# Designing an antibody against a Dyadobacter dehydratase

The target was 3-hydroxyacyl-[acyl-carrier-protein] dehydratase from Dyadobacter.

Target sequence: MPLSNLYTITTLEQTPEQINCTLQIDAAHPVFQGHFPGSPVLPGVVQLEMVKAVLSKALGKAFALKEMSTCKFLEVLNPTETPQLTIQIQYKGVEPLDVNAVGKHGEKTYFKARASFQSII

Starting antibody Fv, with VH and VL each numbered sequentially: VH: EVQLVQSGAEVKKPGASVKVSCKASGYTFGNYFVHWVRQAPGQGLEWIGGILLLVGLEIYRRKFQGRVTMTADTSTSTVYMELSSLRSEDTAVYYCARDGDDGFGYWGQGTLVTVSS VL: DVQVTQSPSSLSASVGDRVTITCRSSQSDNFPFDFNDLSWYLHKPGKAPQLLIYEGPPLSSGVPDRFSGSGSGTDFTLTISSLQPEDFATYYCMQTYSAPLTFGQGTKVEIK

This is the structural model for those sequences.
């Protein structure tokens, strides 16, 4: 199953040090038939891919993960209950780009990650 | 309740390999980093590496790169650490620990690995 | 790599004493809010390390309120307000700002 159209960026606001982004999740996407039958869960790998997608859109570059020091998935995201995710990114530097990312909706924090990225030439 | 239960003590000769298991229960397996930390006699705690199965990510301390492999088996909810080309200085108690909200909140009981000729 | 240096290496104290252990990292956290990137552990021989405390969010269940952590930038402190018999152990801080994850060298708290 391709992962295309699983999520879309709906808003993106950027300052020199921060990105705030809201993403819509397609709860009807075929991936949720297999992950998991009767209990859809947004995969953590997708949540991290969302961070990379947001960085690329905001900064106009392609990135590869260089290093990760922290990654915590604090809540299970059921897209039928929570079809939106806000990703907040703080970033510094250029090569590497140091990143602190948090995924939230309402009062829940779904993930926290600290990583560095390098641009792809 | 979150529990991490490790395999029993091992005695190995230099040049051999050891594979330590860490069986997890009480949480959704694979959604958290599981780290490995060791303590050699008379020494402090030393981080070896970690695995986050959900994304297929493994990170290793540079000094162990090439000698350590971390794997997981979802059917048994078990993480493994294999350390090869053992030396006497690899004698230590090896711990698995799960990363959590506030740090490494859950630890295995430890596995003594003794490397002697 | 981020280095973490604890002070003192060891100390002797009596039950009821106030004990302070410091931890200094070689670089400050680039993102000082929303993350708890330095944590403290208690370790006794023959037992697994035990997470004690970090600065920020609420304490883990089962950690007595005599333990408190504070700090900013590169300097962090663990305080035990009134030392109890079960507190004689080796204490470690750990940073997660950047891989590799690194522990301080440890502080052994011994009975006087």
């Amino acid at each position: 199953m391709p992962l295309s159209n699983l999520y879309t960026i709906t808003t993106l606001e950027q300052t020199p040090e921060q990105i705030n982004c809201t993403l819509q999740i397609d709860a009807a996407h075929p991936v949720f038939q297999g992950h998991f039958p009767g209990s859809p869960v947004l995969p953590g790998v997708v949540q991290l891919e969302m961070v990379k997608a947001v960085l690329s859109k905001a900064l106009g570059k392609a990135f590869a993960l260089k290093e990760m020091s922290t990654c915590k998935f604090l809540e299970v995201l059921n897209p039928t209950e929570t079809p939106q995710l806000t990703i907040q990114i703080q970033y510094k530097g250029v090569e590497p780009l140091d990143v602190n990312a948090v995924g939230k909706h309402g009062e829940k924090t779904y993930f926290k990650a600290r990583a560095s990225f390098q641009s792809i030439i | 309740e979150v529990q991490l239960v490790q395999s029993g003590a091992e005695v190995k000769k230099p040049g051999a390999s050891v594979k330590v298991s860490c069986k997890a229960s009480g949480y959704t397996f694979g959604n958290y980093f599981v780290h490995w930390v060791r303590q050699a006699p008379g020494q402090g705690l030393e981080w070896i590496g970690g695995i986050l199965l959900l994304v297929g990510l493994e990170i290793y301390r540079r000094k162990f790169q090439g000698r350590v492999t971390m794997t997981a088996d979802t059917s048994t909810s078990t993480v493994y650490m294999e350390l090869s080309s053992l030396r006497s200085e690899d004698t230590a108690v090896y711990y698995c620990a799960r990363d959590g909200d506030d740090g490494f909140g859950y630890w295995g009981q430890g596995t003594l690995v003794t490397v002697s000729s | 790599d981020v280095q973490v240096t604890q002070s003192p290496s060891s100390l002797s104290a009596s039950v009821g004493d106030r004990v302070t252990i410091t931890c200094r990292s070689s670089q400050s956290d680039n993102f000082p809010f929303d993350f708890n990137d330095l944590s403290w552990y208690l370790h006794k021989p023959g037992k697994a390390p035990q997470l004690l405390i970090y600065e920020g969010p609420p304490l883990s269940s089962g950690v007595p309120d005599r333990f408190s952590g504070s700090g900013s930038g590169t300097d962090f402190t663990l305080t035990i307000s009134s030392l109890q018999p079960e507190d004689f152990a080796t204490y470690y801080c750990m940073q997660t700002y950047s891989a590799p994850l690194t522990f301080g060298q440890g502080t052994k708290v011994e009975i006087k």

The structures and outcomes below were computed rather than measured, so read every effect on binding as a prediction.

1. With VL F31M+D34S+F35Y+D37A, the modelled interface deteriorated relative to the starting design. All four positions lay in CDR-L1, where F31 had rested against the target's Q90–K92, D98–N100 and R114, and D37 had formed a salt bridge with that arginine. Losing the ring at 31 or the charge at 37 may have mattered, but the candidate could not be placed reliably on the target, and the starting design stayed.

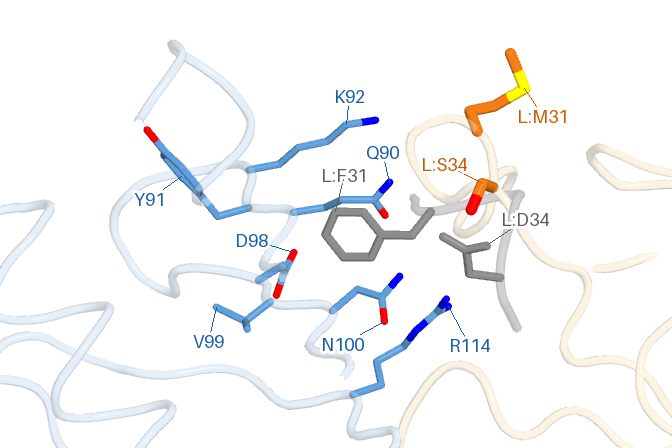
VL F31M+D34S overlaid on the earlier pose near target Q90–K92 and D98–N100, with old side chains gray, new ones orange and target residues blue. In every panel, a dashed line is a polar contact in that particular model; the text goes by what most predictions agree on, which may be fewer bonds.

2. VL F31W+F33L+D37Q+A99R was predicted to be harmful. It enlarged the ring at VL 31, removed the one lying against target Q90, and neutralized a partner of target R114. An arginine at VL 99 might have paired with the target's E67, which the alanine had touched, but no dependable binding arrangement emerged to show this. The replacements were dropped.

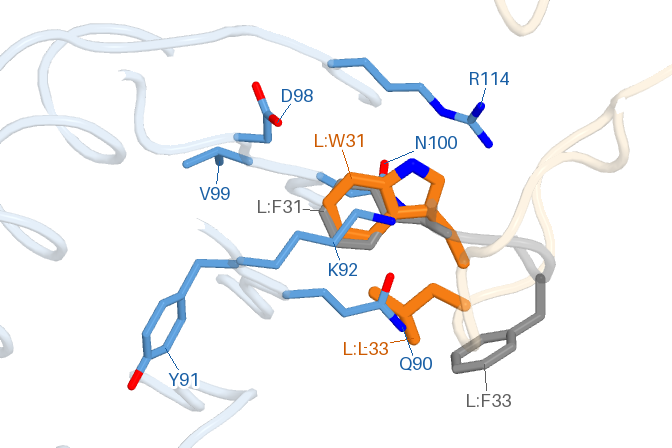
VL F31W+F33L beside target Q90–K92, D98–N100 and R114.

3. The next candidate combined VH N31F+D99W with VL F31I+T96Y, and the modelled interaction got much weaker. The two VH residues had only grazed the target's F73 and K72, while VL T96 had made backbone hydrogen bonds with target S69 and T70. Three new aromatic side chains may have crowded this strand, although the antibody's position was too uncertain to separate that from the loss of VL F31.

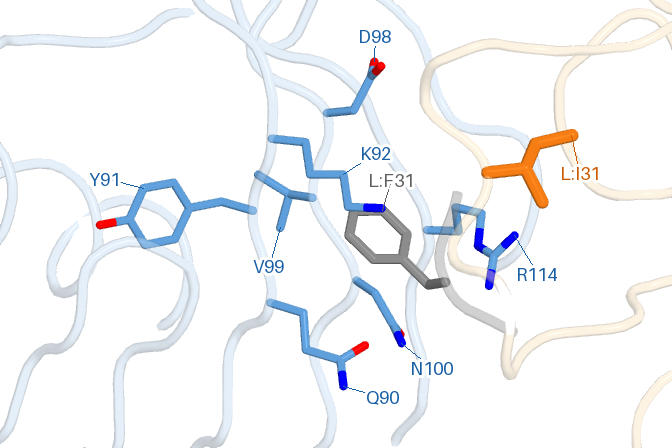
VL F31I superimposed on the earlier pose, with target Q90–K92, D98–N100 and R114.

4. VL F35S, on its own, improved the modelled interface. The phenylalanine had lain against the target's T70, N100 and K112–R114, whereas the serine found no lasting partner. VL A99 gained contact with target S69, but other interactions disappeared, including the salt bridge from VL D37 to target R114. These contacts do not readily explain the gain; perhaps a smaller residue let CDR-L1 settle more comfortably. This became the best design so far.

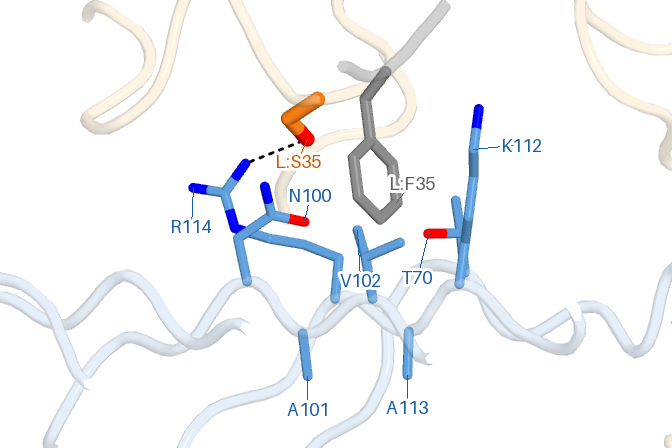
VL F35S facing target T70, N100–V102 and K112–R114.

5. Adding VH D101W and VL F33L+D34G+T96D made the modelled interface deteriorate sharply. VL T96 had made a backbone hydrogen bond with target S69, and the other three residues had touched the target lightly at most. Removing two aspartates may have been costly against a surface rich in lysine, but the candidate had no trustworthy placement in which to check. It was set aside.

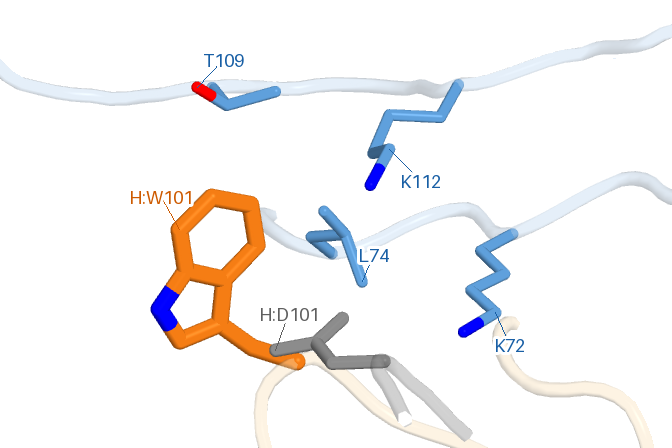
VH D101W with target K72, L74, T109 and K112.

6. VH F33W+D101G together with VL F31N+S35G was predicted to be very harmful. VH F33 had sat against the target's M68, T70 and C71, where tryptophan would need more room. Asparagine at VL 31 offered little of the old ring's nonpolar surface, and two glycines could have loosened their loops. With the binding geometry unresolved, any of these could have contributed.

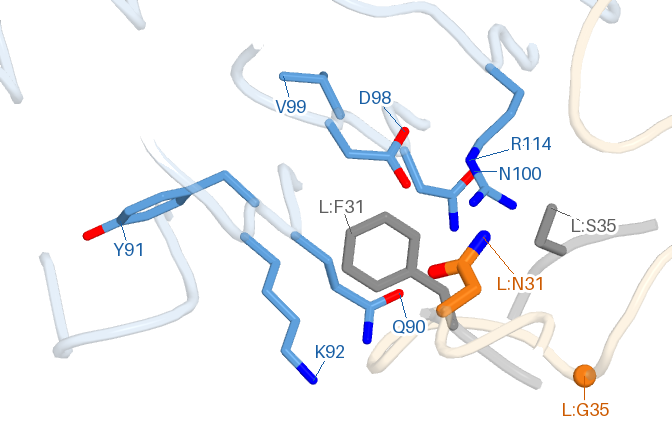
VL F31N+S35G laid over the earlier pose, near target Q90–K92, D98–N100 and R114.

7. For VH F33I+I59V with VL F31I+S35E, the modelled interaction was far weaker. VH I59 had only brushed target M68, and VL S35 had lacked a stable contact, whereas both phenylalanines had been well engaged. That makes the exchange of flat rings for branched isoleucines the likelier cause, though no convincing complex was available to confirm it.

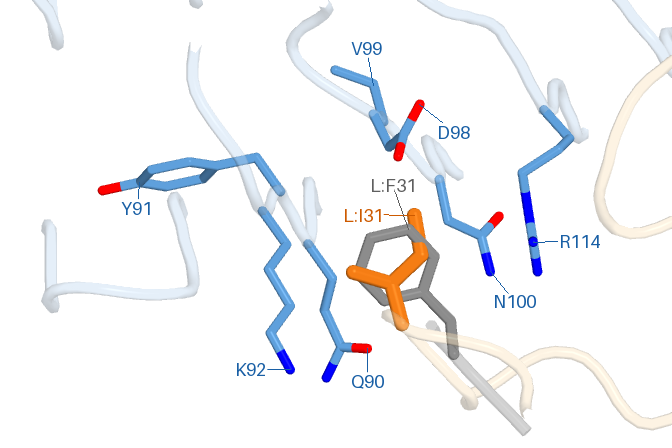
VL F31I next to target Q90–K92, D98–N100 and R114.

8. VH Y32W+F33Y+L52Y and VL Y97W brought a large deterioration in the modelled interface. VH F33 and L52 had both met the target's C71, with VH Y32 farther along the same segment at K72 and L74. Every replacement added bulk, possibly more than this stretch could take at once. The new contacts could not be established, and the best design so far still carried only VL F35S.

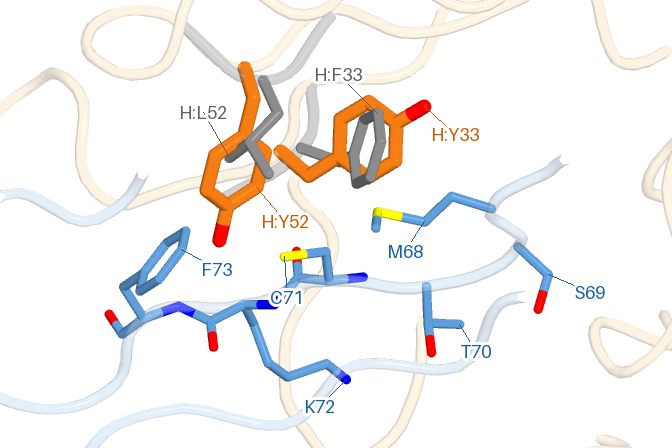
VH L52Y+F33Y mapped onto the earlier pose along target M68–F73.

9. The single replacement VH D101I made the modelled interaction much weaker. This CDR-H3 aspartate had made only glancing contact with the target's K72 and L74, yet with isoleucine the antibody no longer had a well-defined position. Its charge may have complemented the lysine, or it may have supported the loop's shape. Either would fit the earlier candidates carrying tryptophan or glycine here.

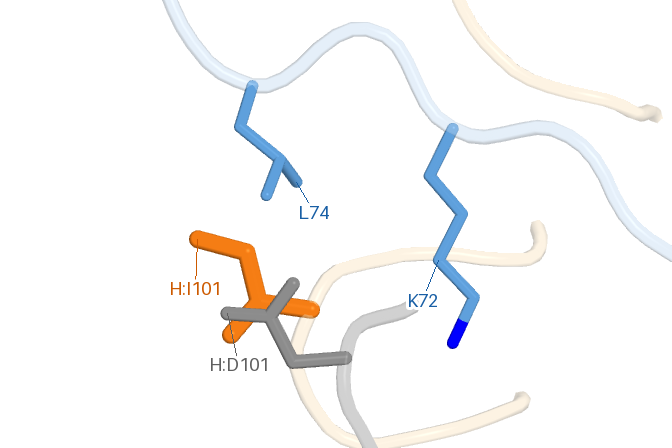
VH D101I beside target K72 and L74.

10. VH L54F was predicted to be harmless, but no real help. The leucine in CDR-H2 had nestled against the target's G44 and F73, while the phenylalanine merely skimmed target V45. Since that loss of packing cost little, the exact fit here may have been of secondary importance. The leucine was retained.

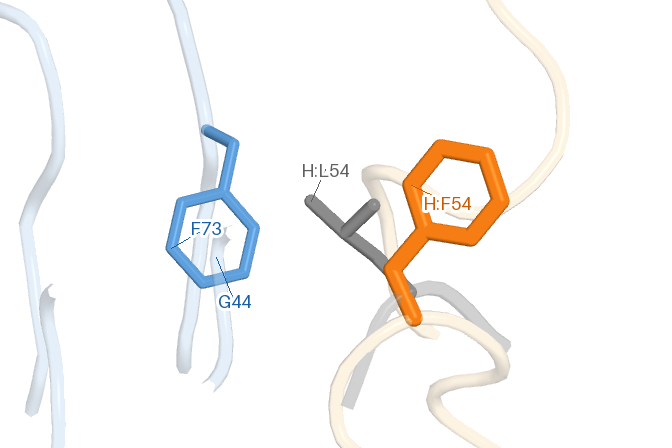
VH L54F near target G44 and F73.

11. After VL T96D, the modelled interface deteriorated severely. The threonine in CDR-L3 had made a backbone hydrogen bond with target S69, and the aspartate version could not be positioned with confidence. A short acidic side chain may have put its charge close to the strand without reaching a partner. This replacement was rejected, and it may also have contributed to the result for candidate 5.

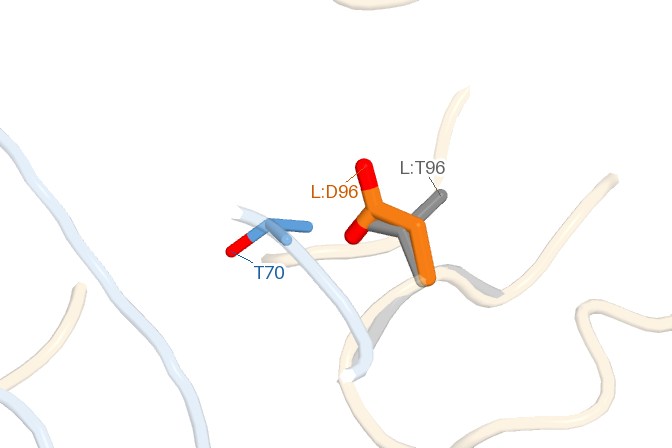
VL T96D overlaid on the earlier pose beside target T70.

12. With VH L52F+L57Y and VL T96E+Y97F, the modelled interaction got stronger. VH F52 kept the contact with target C71 and added M68. VH Y57 spread across the target's L65, E67 and M68 and hydrogen-bonded to the M68 backbone, something a leucine side chain cannot do. VL E96 exchanged the bond to target S69 for packing against T70 and a salt bridge with K72, while VL F97 remained peripheral. Glutamate's extra carbon may have supplied the reach that aspartate lacked, although no replacement was tested alone. All four entered the best design so far.

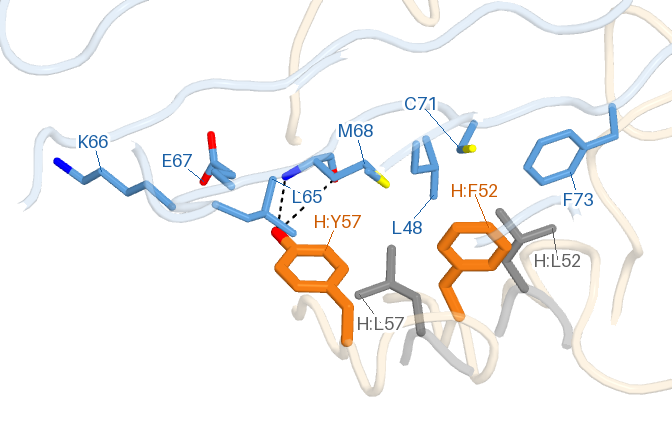
VH L57Y+L52F with target L48, L65–M68, C71 and F73.

13. VL F97V left the modelled interaction essentially unchanged. The ring had been in faint contact with the target's S69 and R114, and the valine made a backbone hydrogen bond with S69. Meanwhile, VL S35 and D37 lost polar links that they had by then formed with target K112. Gain and loss may have cancelled out, and phenylalanine stayed.

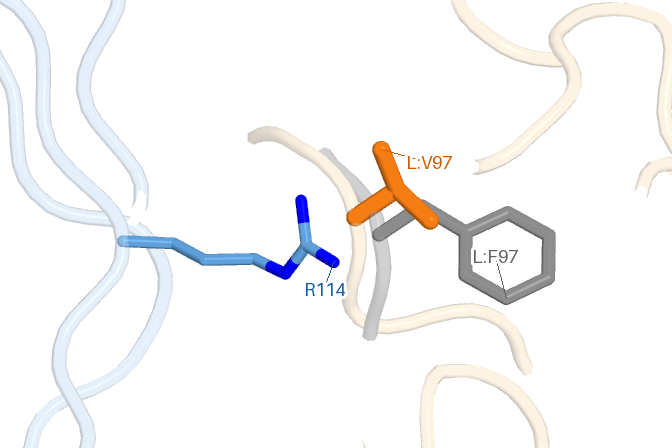
VL F97V close to target R114.

14. VH D99Y plus VL P32I+D37N+S98L weakened the modelled interaction. The tyrosine leaned on target T70 but gave up the aspartate's salt bridge with K72, and VL E96 lost its bridge to that lysine as well. VL N37 kept neither of the bridges that D37 had been making with target K112 and R114. New contacts, including a backbone hydrogen bond from VL I32 to target Q90, apparently did not make up for the missing charge pairs.

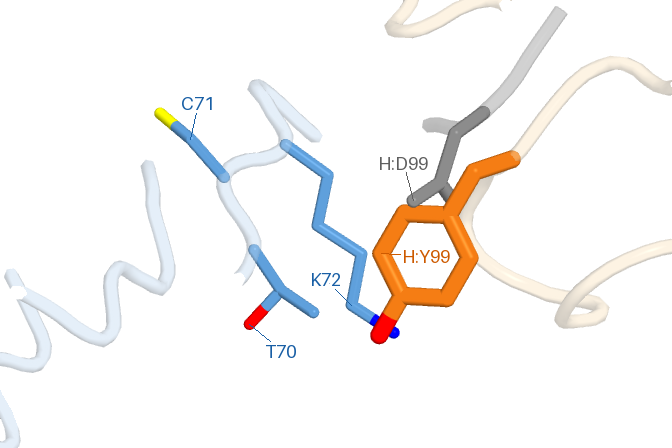
VH D99Y facing target T70, C71 and K72.

15. The combination of VH D99T+G100M+G103E and VL A99N was predicted to be harmful. VL N99 added hydrogen bonds to target E67 and the M68 backbone, but none of the new CDR-H3 residues held a steady contact. Target K72 lost VH D99 and picked up VL D37 and E55, while VH F33 and L54 lost some packing. The lysine thus still had acidic partners, suggesting that their placement mattered too. Nothing was carried forward.

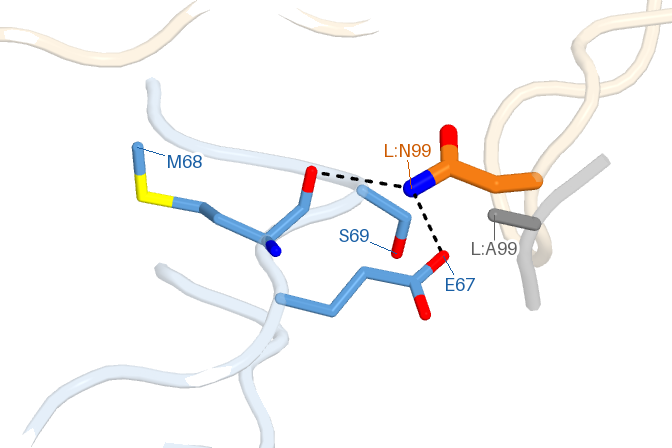
VL A99N alongside target E67, M68 and S69.

16. When VH F52E+D102G was paired with VL N30Y+E96Y, the modelled interface deteriorated greatly. A charge replaced the ring that had covered the target's nonpolar M68 and C71, and a ring replaced the charge that had paired with target K72. Both look like chemical mismatches, and the other two positions had made only marginal contact. This remains an inference, because the candidate's orientation on the target was unclear.

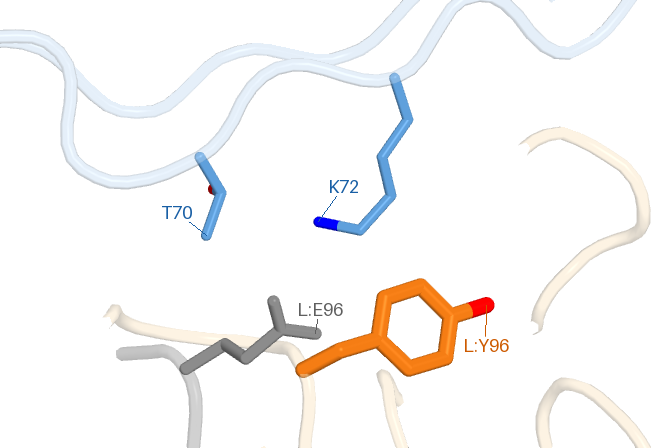
VL E96Y next to target T70 and K72.

17. VL N30P+D37G+A99V+L101H was predicted to be helpful. In CDR-L3, V99 reached target E67 as well as S69, and H101 turned a slight touch on S69 into packing and a hydrogen bond to its backbone. In CDR-L1, P30 gained a backbone hydrogen bond with target K92, and the unchanged F33 gained others with target Q90 and N100. VL G37 gave up the salt bridges to target K112 and R114, so those were dispensable in this setting. Proline and glycine may have reshaped the loop, but the credit belongs to the group, which was kept whole.

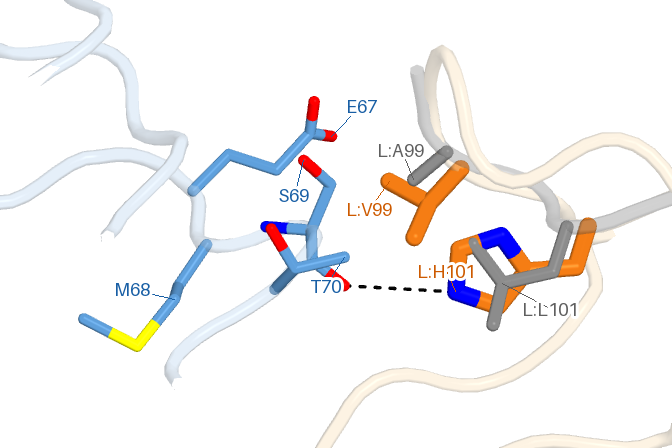
VL A99V+L101H along target E67–T70.

Candidate 17 was the best design overall, carrying VH L52F+L57Y and VL N30P+F35S+D37G+T96E+Y97F+A99V+L101H. Its modelled interface was far better than the starting one, and was predicted with moderate confidence.

Final sequence: VH: EVQLVQSGAEVKKPGASVKVSCKASGYTFGNYFVHWVRQAPGQGLEWIGGIFLLVGYEIYRRKFQGRVTMTADTSTSTVYMELSSLRSEDTAVYYCARDGDDGFGYWGQGTLVTVSS VL: DVQVTQSPSSLSASVGDRVTITCRSSQSDPFPFDSNGLSWYLHKPGKAPQLLIYEGPPLSSGVPDRFSGSGSGTDFTLTISSLQPEDFATYYCMQEFSVPHTFGQGTKVEIK

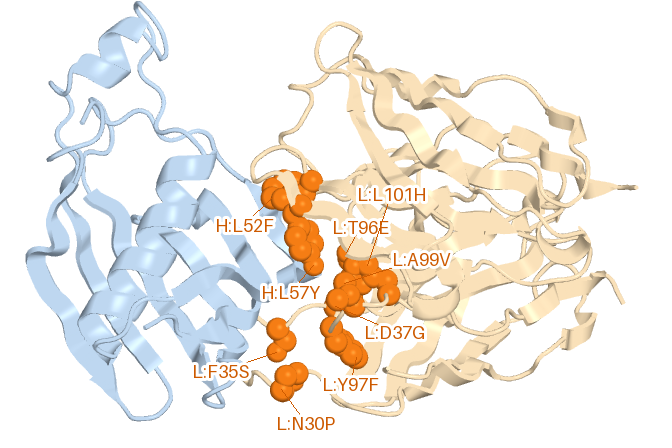
The final complex, with the target pale blue, the antibody pale orange and side chains that differ from the start as orange spheres.

The predictions favored a binder that followed the chemistry of the target's E67–L74 stretch. Around target M68 and C71, that meant phenylalanines at VH 33 and 52, with a tyrosine at VH 57 that could both pack and bond to the backbone. Near target S69, it meant a compact nonpolar residue at VL 99 and a hydrogen-bonding one at VL 101. Target K72 was best served by acids at VH 99 and VL 96, with the aspartate at VH 101 left in place nearby. Most of these preferences came from grouped replacements, so their individual weights are uncertain.

Across the target's Q90–K92 and D98–N100 strands, the predictions favored CDR-L1 with phenylalanine at VL 31 and a small serine at VL 35. Backbone hydrogen bonds accompanied them, as did salt bridges from VL D29 and D34 to target R114 and K104, respectively. Every candidate that replaced VL F31 fared worse, though none changed it alone.

The clearest things to avoid were isoleucine at VH 101 and aspartate at VL 96, each predicted to be very harmful by itself. Combined replacements also argued against stripping the acids around target K72 or enlarging several neighboring VH residues at once. VH 54 and VL 97 were more forgiving, each accepting another hydrophobic side chain with little predicted effect.